# Substitutions in a nanobody against a bacterial carrier domain

A helical surface that mixes exposed hydrophobic side chains with charged ones poses a chemical problem for a binder. Covering methionine and isoleucine releases ordered water, but stripping water from a nearby arginine, lysine or glutamate carries a cost. The target here, a bacterial carrier domain-containing protein, presents such a surface to a nanobody (VHH) of 119 residues. All structures and binding effects described here are computed, not measured in a laboratory.

Target sequence: MTIEEKITLIAETLDTDQDNIKPDAELKSIEEWDSMGVISTIAMLDRKFGKILSAEQIEELKTVQDILNLMI

Starting nanobody: DVQLVESGGGLVQAGGSLRLSCAASGFTFSDYAMYWGRQAPGKGREWVSGIVANGGVMAYAKSVKGRFTISRDNAKNTLYLQMNNLKPEDTALYYCARLDVDRRPHDYWGQGTQVTVSS

The predicted pose of the binder on its target:
Amino acid sequence: MTIEEKITLIAETLDTDQDNIKPDAELKSIEEWDSMGVISTIAMLDRKFGKILSAEQIEELKTVQDILNLMI
Amino acid sequence: DVQLVESGGGLVQAGGSLRLSCAASGFTFSDYAMYWGRQAPGKGREWVSGIVANGGVMAYAKSVKGRFTISRDNAKNTLYLQMNNLKPEDTALYYCARLDVDRRPHDYWGQGTQVTVSS
């Protein structure tokens, strides 16, 4: 999966504009990065990439790049 | 066939409690995150609460946090929503849904159960 495809998937998961999903963007600056956006991202990482994250591991995510690094 | 069947709605006075259930079939329930949504008459759909597949992380809309509790029993393929201290603004059709990431519409959501809160 290309980086562009990963960015599209993150935007769909958060139900936000792709223009808001840049690798260096801080997650806290994204309006849709709320508690439901967190649940949706956990679900996407599990379903698509087999990554199972705890609440503590989610708290360590700071940027879109941190999510991209798990999409392998 | 994926099926989601909600139950437990009804008419309740403000301050009261209800427990909603969602019976799931046709898929491996424990593999999927799930959520509750609601729709009041003449309004758009609003997410209410979500839960990850293993039940370890839960989310709540600001309007219901502290009053509603989501849970799941993966052995029984059932999702729950405990609703306490109900308010008239909680009046809505409540539906459960499977969280999909495949760009499909939310085709895997139930027909809903009506909750009506009288003042």

Numbering is sequential along each chain and follows no antibody scheme. In the starting model, binder Y35 and W47 rest on target M36, while V52 and V57 of CDR2 cover target I39 and I42. Binder Y32, in CDR1, hydrogen-bonds to target R47. In CDR3, V101 lies against target M44, and D102 and R103 form salt bridges with target K48 and E12, respectively. Each mutant is compared with the parent sequence, meaning the best design up to that point.

1. Introducing D31Y and V101P into the binder raises its predicted affinity. In CDR1, the aspartate only grazes target R47, whereas the tyrosine lies against it, although binder Y32 loses its hydrogen bond to that arginine. In CDR3, proline keeps the contact with target M44 and adds A43. Better nonpolar coverage and a stiffer loop may both contribute, but neither substitution can be credited alone. This mutant becomes the parent sequence.

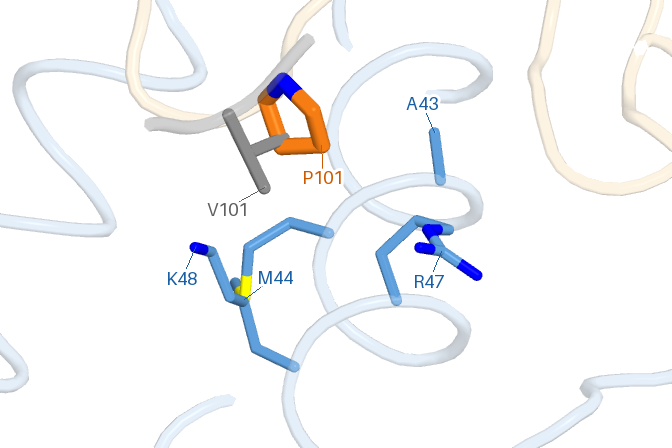
V101P near target A43, M44, R47 and K48, with the old side chain in gray, the new one in orange and target residues in blue. The close-ups each come from a single predicted structure, whose polar contacts are dashed; the text follows the consensus of the predictions, so the two can differ.

2. The A33F, R103S mutant is predicted to be a far worse binder than the parent sequence. Binder A33, in CDR1, sits at the fringe of target I39 and A43, and binder R103 no longer has a stable partner in the parent. The mutant cannot be placed reliably on the target, so its contacts are unknown. Plausibly a phenyl ring does not fit where a methyl group does.

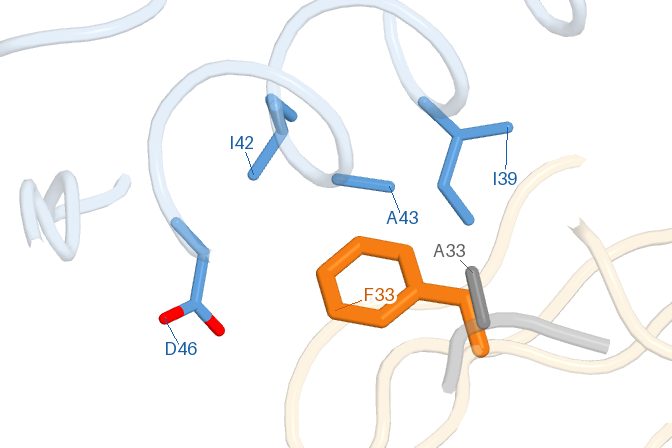
A33F beside target I39, I42, A43 and D46.

3. With I51W and R103K on the binder, predicted binding is sharply down. Binder I51, in CDR2, only brushes target I39, and lysine retains the charge of the unengaged arginine. Again no dependable complex emerges. The bulky indole may distort the base of CDR2, but there are no new contacts against which to check that inference.

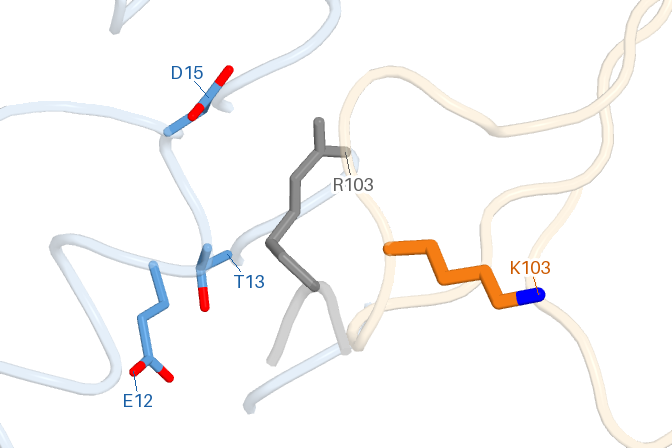
R103K with target E12, T13 and D15.

4. Engineered into the parent sequence, Y32F and R103F loosen modelled binding. Binder Y32 has a marginal contact with target R47, which the phenylalanine does not sustain here. Position 103 makes no lasting contact as either arginine or phenylalanine. These small differences do not explain the decline.

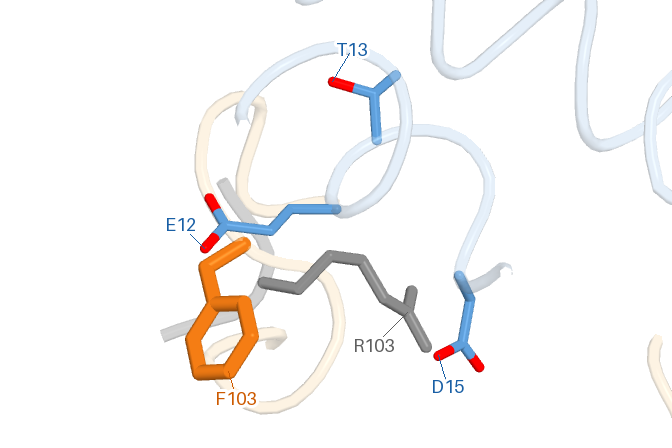
R103F with target E12, T13 and D15.

5. Computed binding by the V57A, M58T mutant trails that of the parent sequence. In CDR2, valine covers target I39 and I42, but alanine scarcely reaches I39, and position 58 stays peripheral to I39 with either side chain. Binder Y31 also slips off target R47. A new hydrogen bond from binder R104 to target S40 apparently fails to repay the lost packing.

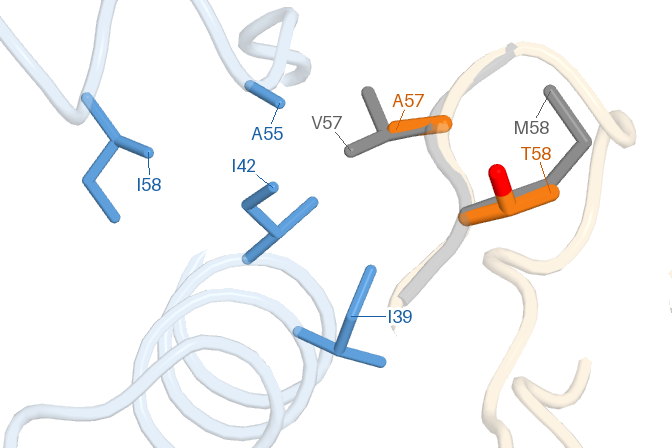
V57A and M58T near target I39, I42, A55 and I58.

6. Introducing Y31D and R103Y greatly lowers predicted affinity. The restored aspartate hardly engages target R47 despite its opposite charge, and the new tyrosine only skims target E12. Binder V52 and V57 both lose their packing against target I39. The penalty may therefore reflect a poorer fit across the interface as well as the missing ring at position 31.

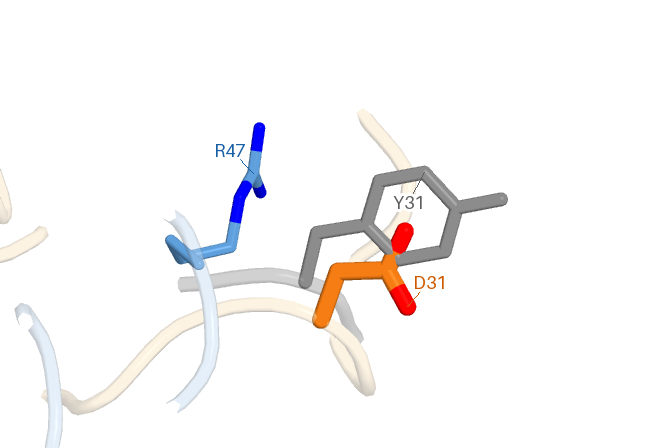
Y31D beside target R47.

7. The Y35V, D102N mutant is expected to be a worse binder than the parent sequence. Valine in CDR1 still rests on target M36, as tyrosine does. Asparagine resembles aspartate in shape but has no charge, so the salt bridge to target K48 dwindles to a glancing contact. Binder P101 also leaves target A43. The lost ion pair is a likely cause, though the smaller residue at 35 may share responsibility.

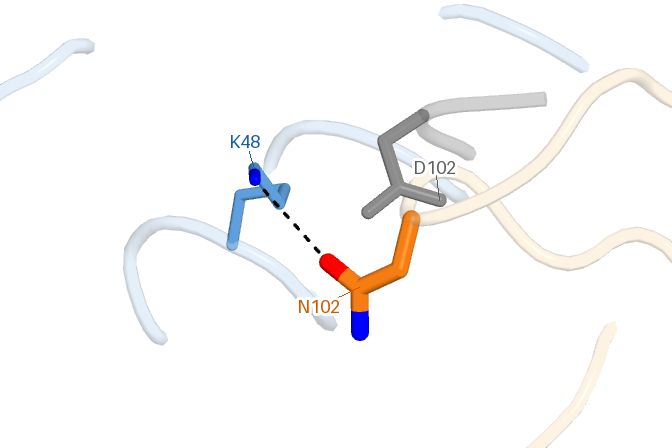
D102N beside target K48, with the old binder superimposed on the new pose.

8. With L99N and D102Y in CDR3, computed binding falls far below that of the parent sequence. Leucine sits against target S40, whereas asparagine only grazes S40 and A43. Tyrosine lies along target K48 but cannot pair with its charge. Binder Y35 gains packing against target I39 and hydrogen bonding to the side chain and backbone of S40, yet these additions seem a poor exchange for the leucine and the salt bridge.

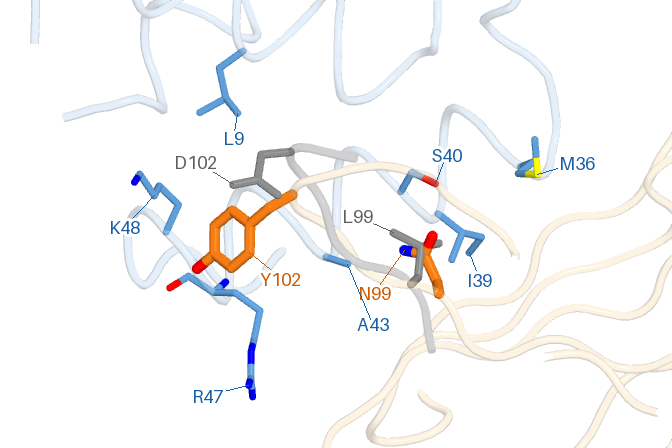
D102Y and L99N among target residues including I39, S40, A43 and K48.

9. Built into the parent sequence, Y35V and P101Y weaken predicted binding. This time the valine loses hold of target M36. The tyrosine at 101 spreads over target M44, R47 and K48 but gives up the proline's contact with A43, and the salt bridge from binder D102 to target K48 disappears. A large residue at 101 may thus gain surface at its neighbor's expense.

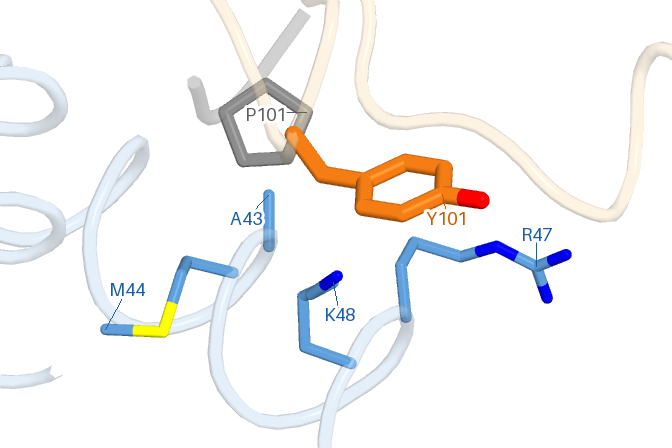
P101Y near target A43, M44, R47 and K48.

10. Modelled binding by the P101D, D102E mutant lags far behind that of the parent sequence. Aspartate replaces the proline's packing on target A43 and M44 with faint contacts, and glutamate, though still negative, forms no salt bridge with target K48. Binder Y31 loses its packing on target R47, as do binder V52 and V57 on target I39. Binder Y32 regains its hydrogen bond to R47 and V57 reaches target I58, apparently too little to compensate. Negative charge seems useful here only when well placed.

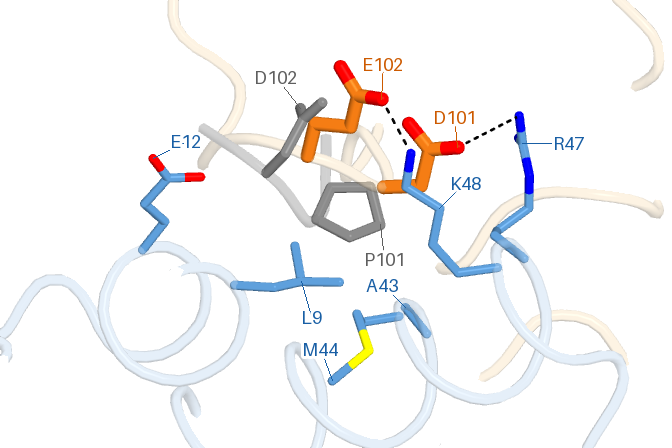
P101D and D102E with target L9, E12, A43, M44, R47 and K48.

11. Introducing Y31N and L99I lowers predicted affinity steeply. Asparagine retains little of the tyrosine's contact with target R47, although binder Y32 hydrogen-bonds to that arginine again. Isoleucine meets target M36 in place of S40, while binder V52 comes away from target I39 and binder V57 from target I42. Leucine and isoleucine are isomers, so branching close to the backbone may be what alters the fit, but its effect is not isolated.

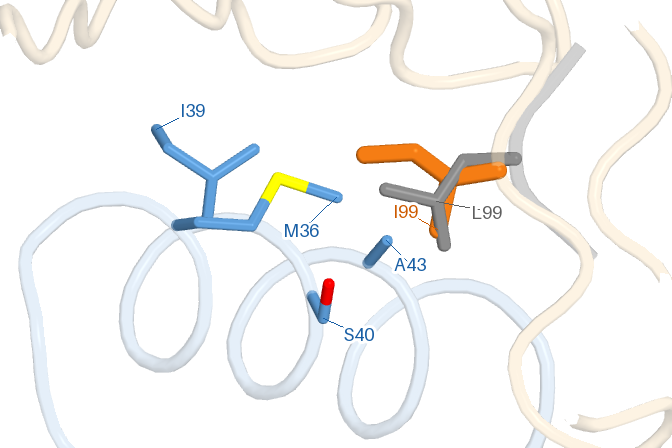
L99I near target M36, I39, S40 and A43.

12. The Y31Q, N54V mutant is predicted to be about as good a binder as the parent sequence. Glutamine only brushes target R47, and position 54 in CDR2 remains at the edge of target I52. Hydrogen bonds appear from binder Y32 to target R47, and from binder R104 to target S40 and the backbone of T13. These may offset the lost aromatic packing, which suggests that tyrosine at 31 is replaceable. Neither substitution is carried forward.

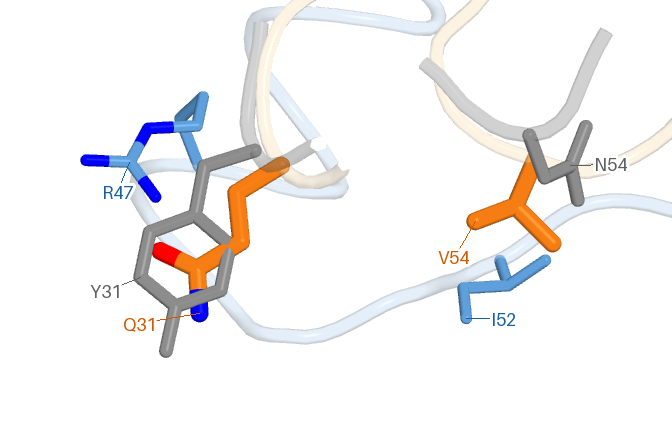
Y31Q and N54V with target R47 and I52.

13. With Y31R and M58G on the binder, computed binding is down. In place of the packed ring, arginine brings a positive charge close to target R47, and glycine drops the methionine's slight contact with target I39. Binder Y32 recovers its hydrogen bond to R47, but binder V52 loses its packing on target I39, and V57 on both I39 and I42. Charge repulsion and a more flexible CDR2 are each reasonable explanations.

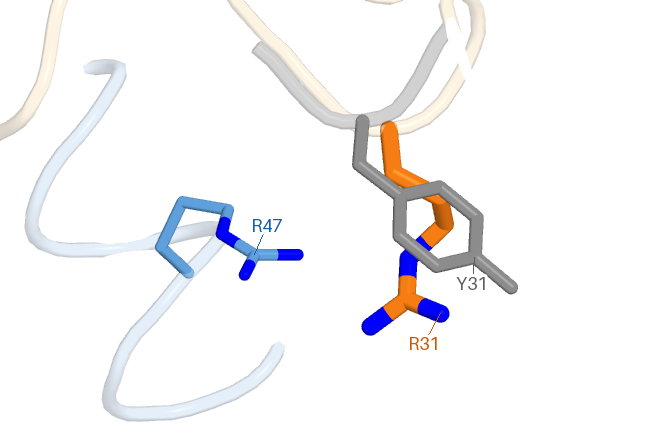
Y31R beside target R47.

14. Engineered into the parent sequence, V57W and L99N greatly loosen predicted binding. Tryptophan keeps the valine's contacts with target I39 and I42 and extends to V38, A55 and I58. Asparagine stays against target S40 and adds a hydrogen bond, while binder Y31 comes off target R47. The contacts do not account for so large a loss. Both mutants carrying L99N fare badly, which hints at a cost for burying an amide in place of leucine.

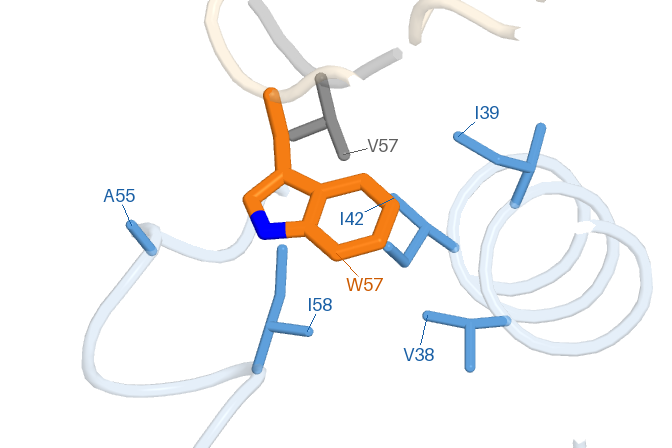
V57W near target V38, I39, I42, A55 and I58.

15. Predicted binding by the Y32F, V57D mutant surpasses that of the parent sequence. Phenylalanine settles against target R47, which the tyrosine only grazes. Aspartate leaves the valine's partners, target I39 and I42, to lie against target A55 and hydrogen-bond to its backbone. Binder A59 also loses its packing on I39. A backbone amide is a good partner for a carboxylate and may repay the lost hydrophobic contact. Since Y32F also occurs in mutant 4, V57D is the more tempting explanation, but neither is tested alone. This mutant becomes the parent sequence.

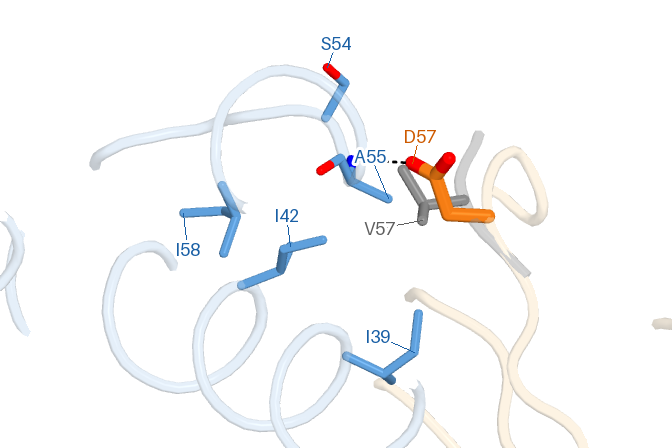
V57D near target I39, I42, S54, A55 and I58.

16. Introducing Y31Q and D102K into the new parent sequence sharply lowers its predicted affinity. In this parent, binder Y31 only skirts target D46 and R47, whereas binder D102 both lies against target K48 and pairs with its charge. No trustworthy placement is found for the mutant. Because Y31Q is tolerated in mutant 12, suspicion falls on the charge reversal, which would set one lysine against another.

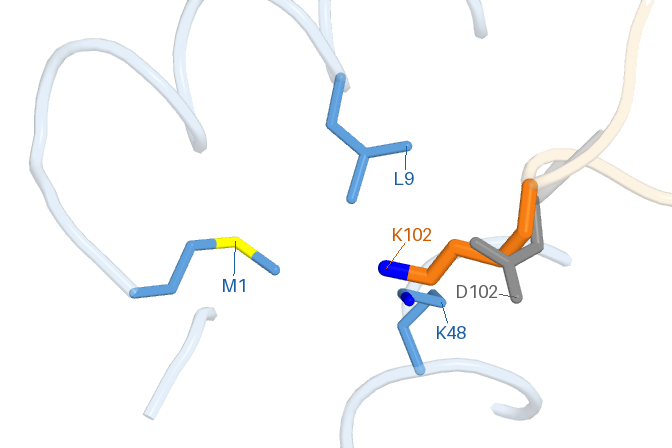
D102K near target M1, L9 and K48, with the mutant superimposed on the earlier design's pose.

17. The P101E, D102E mutant is computed to be a far worse binder than the parent sequence. Glutamate at 101 lies against target M44 and K48 but lacks the proline's contact with A43. Glutamate at 102 loses the salt bridge and finds no stable partner, and the nanobody shifts on the target. As in mutant 10, extra negative charge appears unable to replace the geometry of proline followed by aspartate.

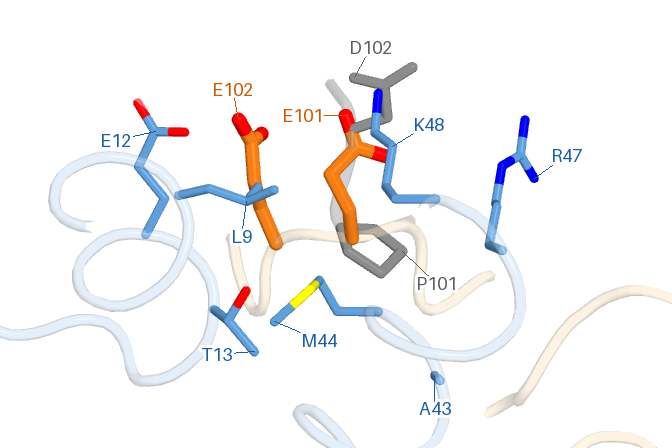
P101E and D102E among target residues including A43, M44, R47 and K48.

The best design overall is mutant 15, which carries D31Y, Y32F, V57D and V101P. It is predicted to bind far better than the starting nanobody, and its interface is modelled with confidence.

Final sequence: DVQLVESGGGLVQAGGSLRLSCAASGFTFSYFAMYWGRQAPGKGREWVSGIVANGGDMAYAKSVKGRFTISRDNAKNTLYLQMNNLKPEDTALYYCARLDPDRRPHDYWGQGTQVTVSS

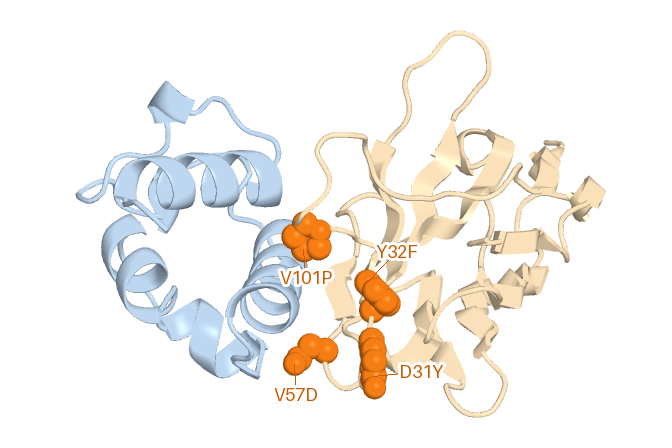
The whole final complex, with the target in pale blue, the binder in pale orange and side chains that differ from the start as orange spheres.

Because the substitutions come in pairs, the preferences of single positions remain inferences. Over the target's helical face, the predictions favor closely fitted nonpolar and aromatic side chains. Binder Y35 and W47 cover target M36, binder A59 meets target S35 and M36, and binder V52 covers target I39 and I42. In CDR3, leucine at 99 suits target S40, and a compact proline at 101 suits target A43 and M44.

Around this core, the predictions favor short acidic side chains with well-placed partners: aspartate at binder position 102 for target K48, and aspartate at 57 for the backbone of target A55. The latter is favored together with phenylalanine at 32, which supplies an aromatic surface for target R47.

The predictions argue against bulky residues at binder positions 33 and 51, positive charge at 31 or 102, acidic or large residues at 101, and replacement of Y35, L99 or D102. Nor do they reward added contact for its own sake. They favor a binder that keeps the nonpolar core seated and the salt bridge to target K48 intact.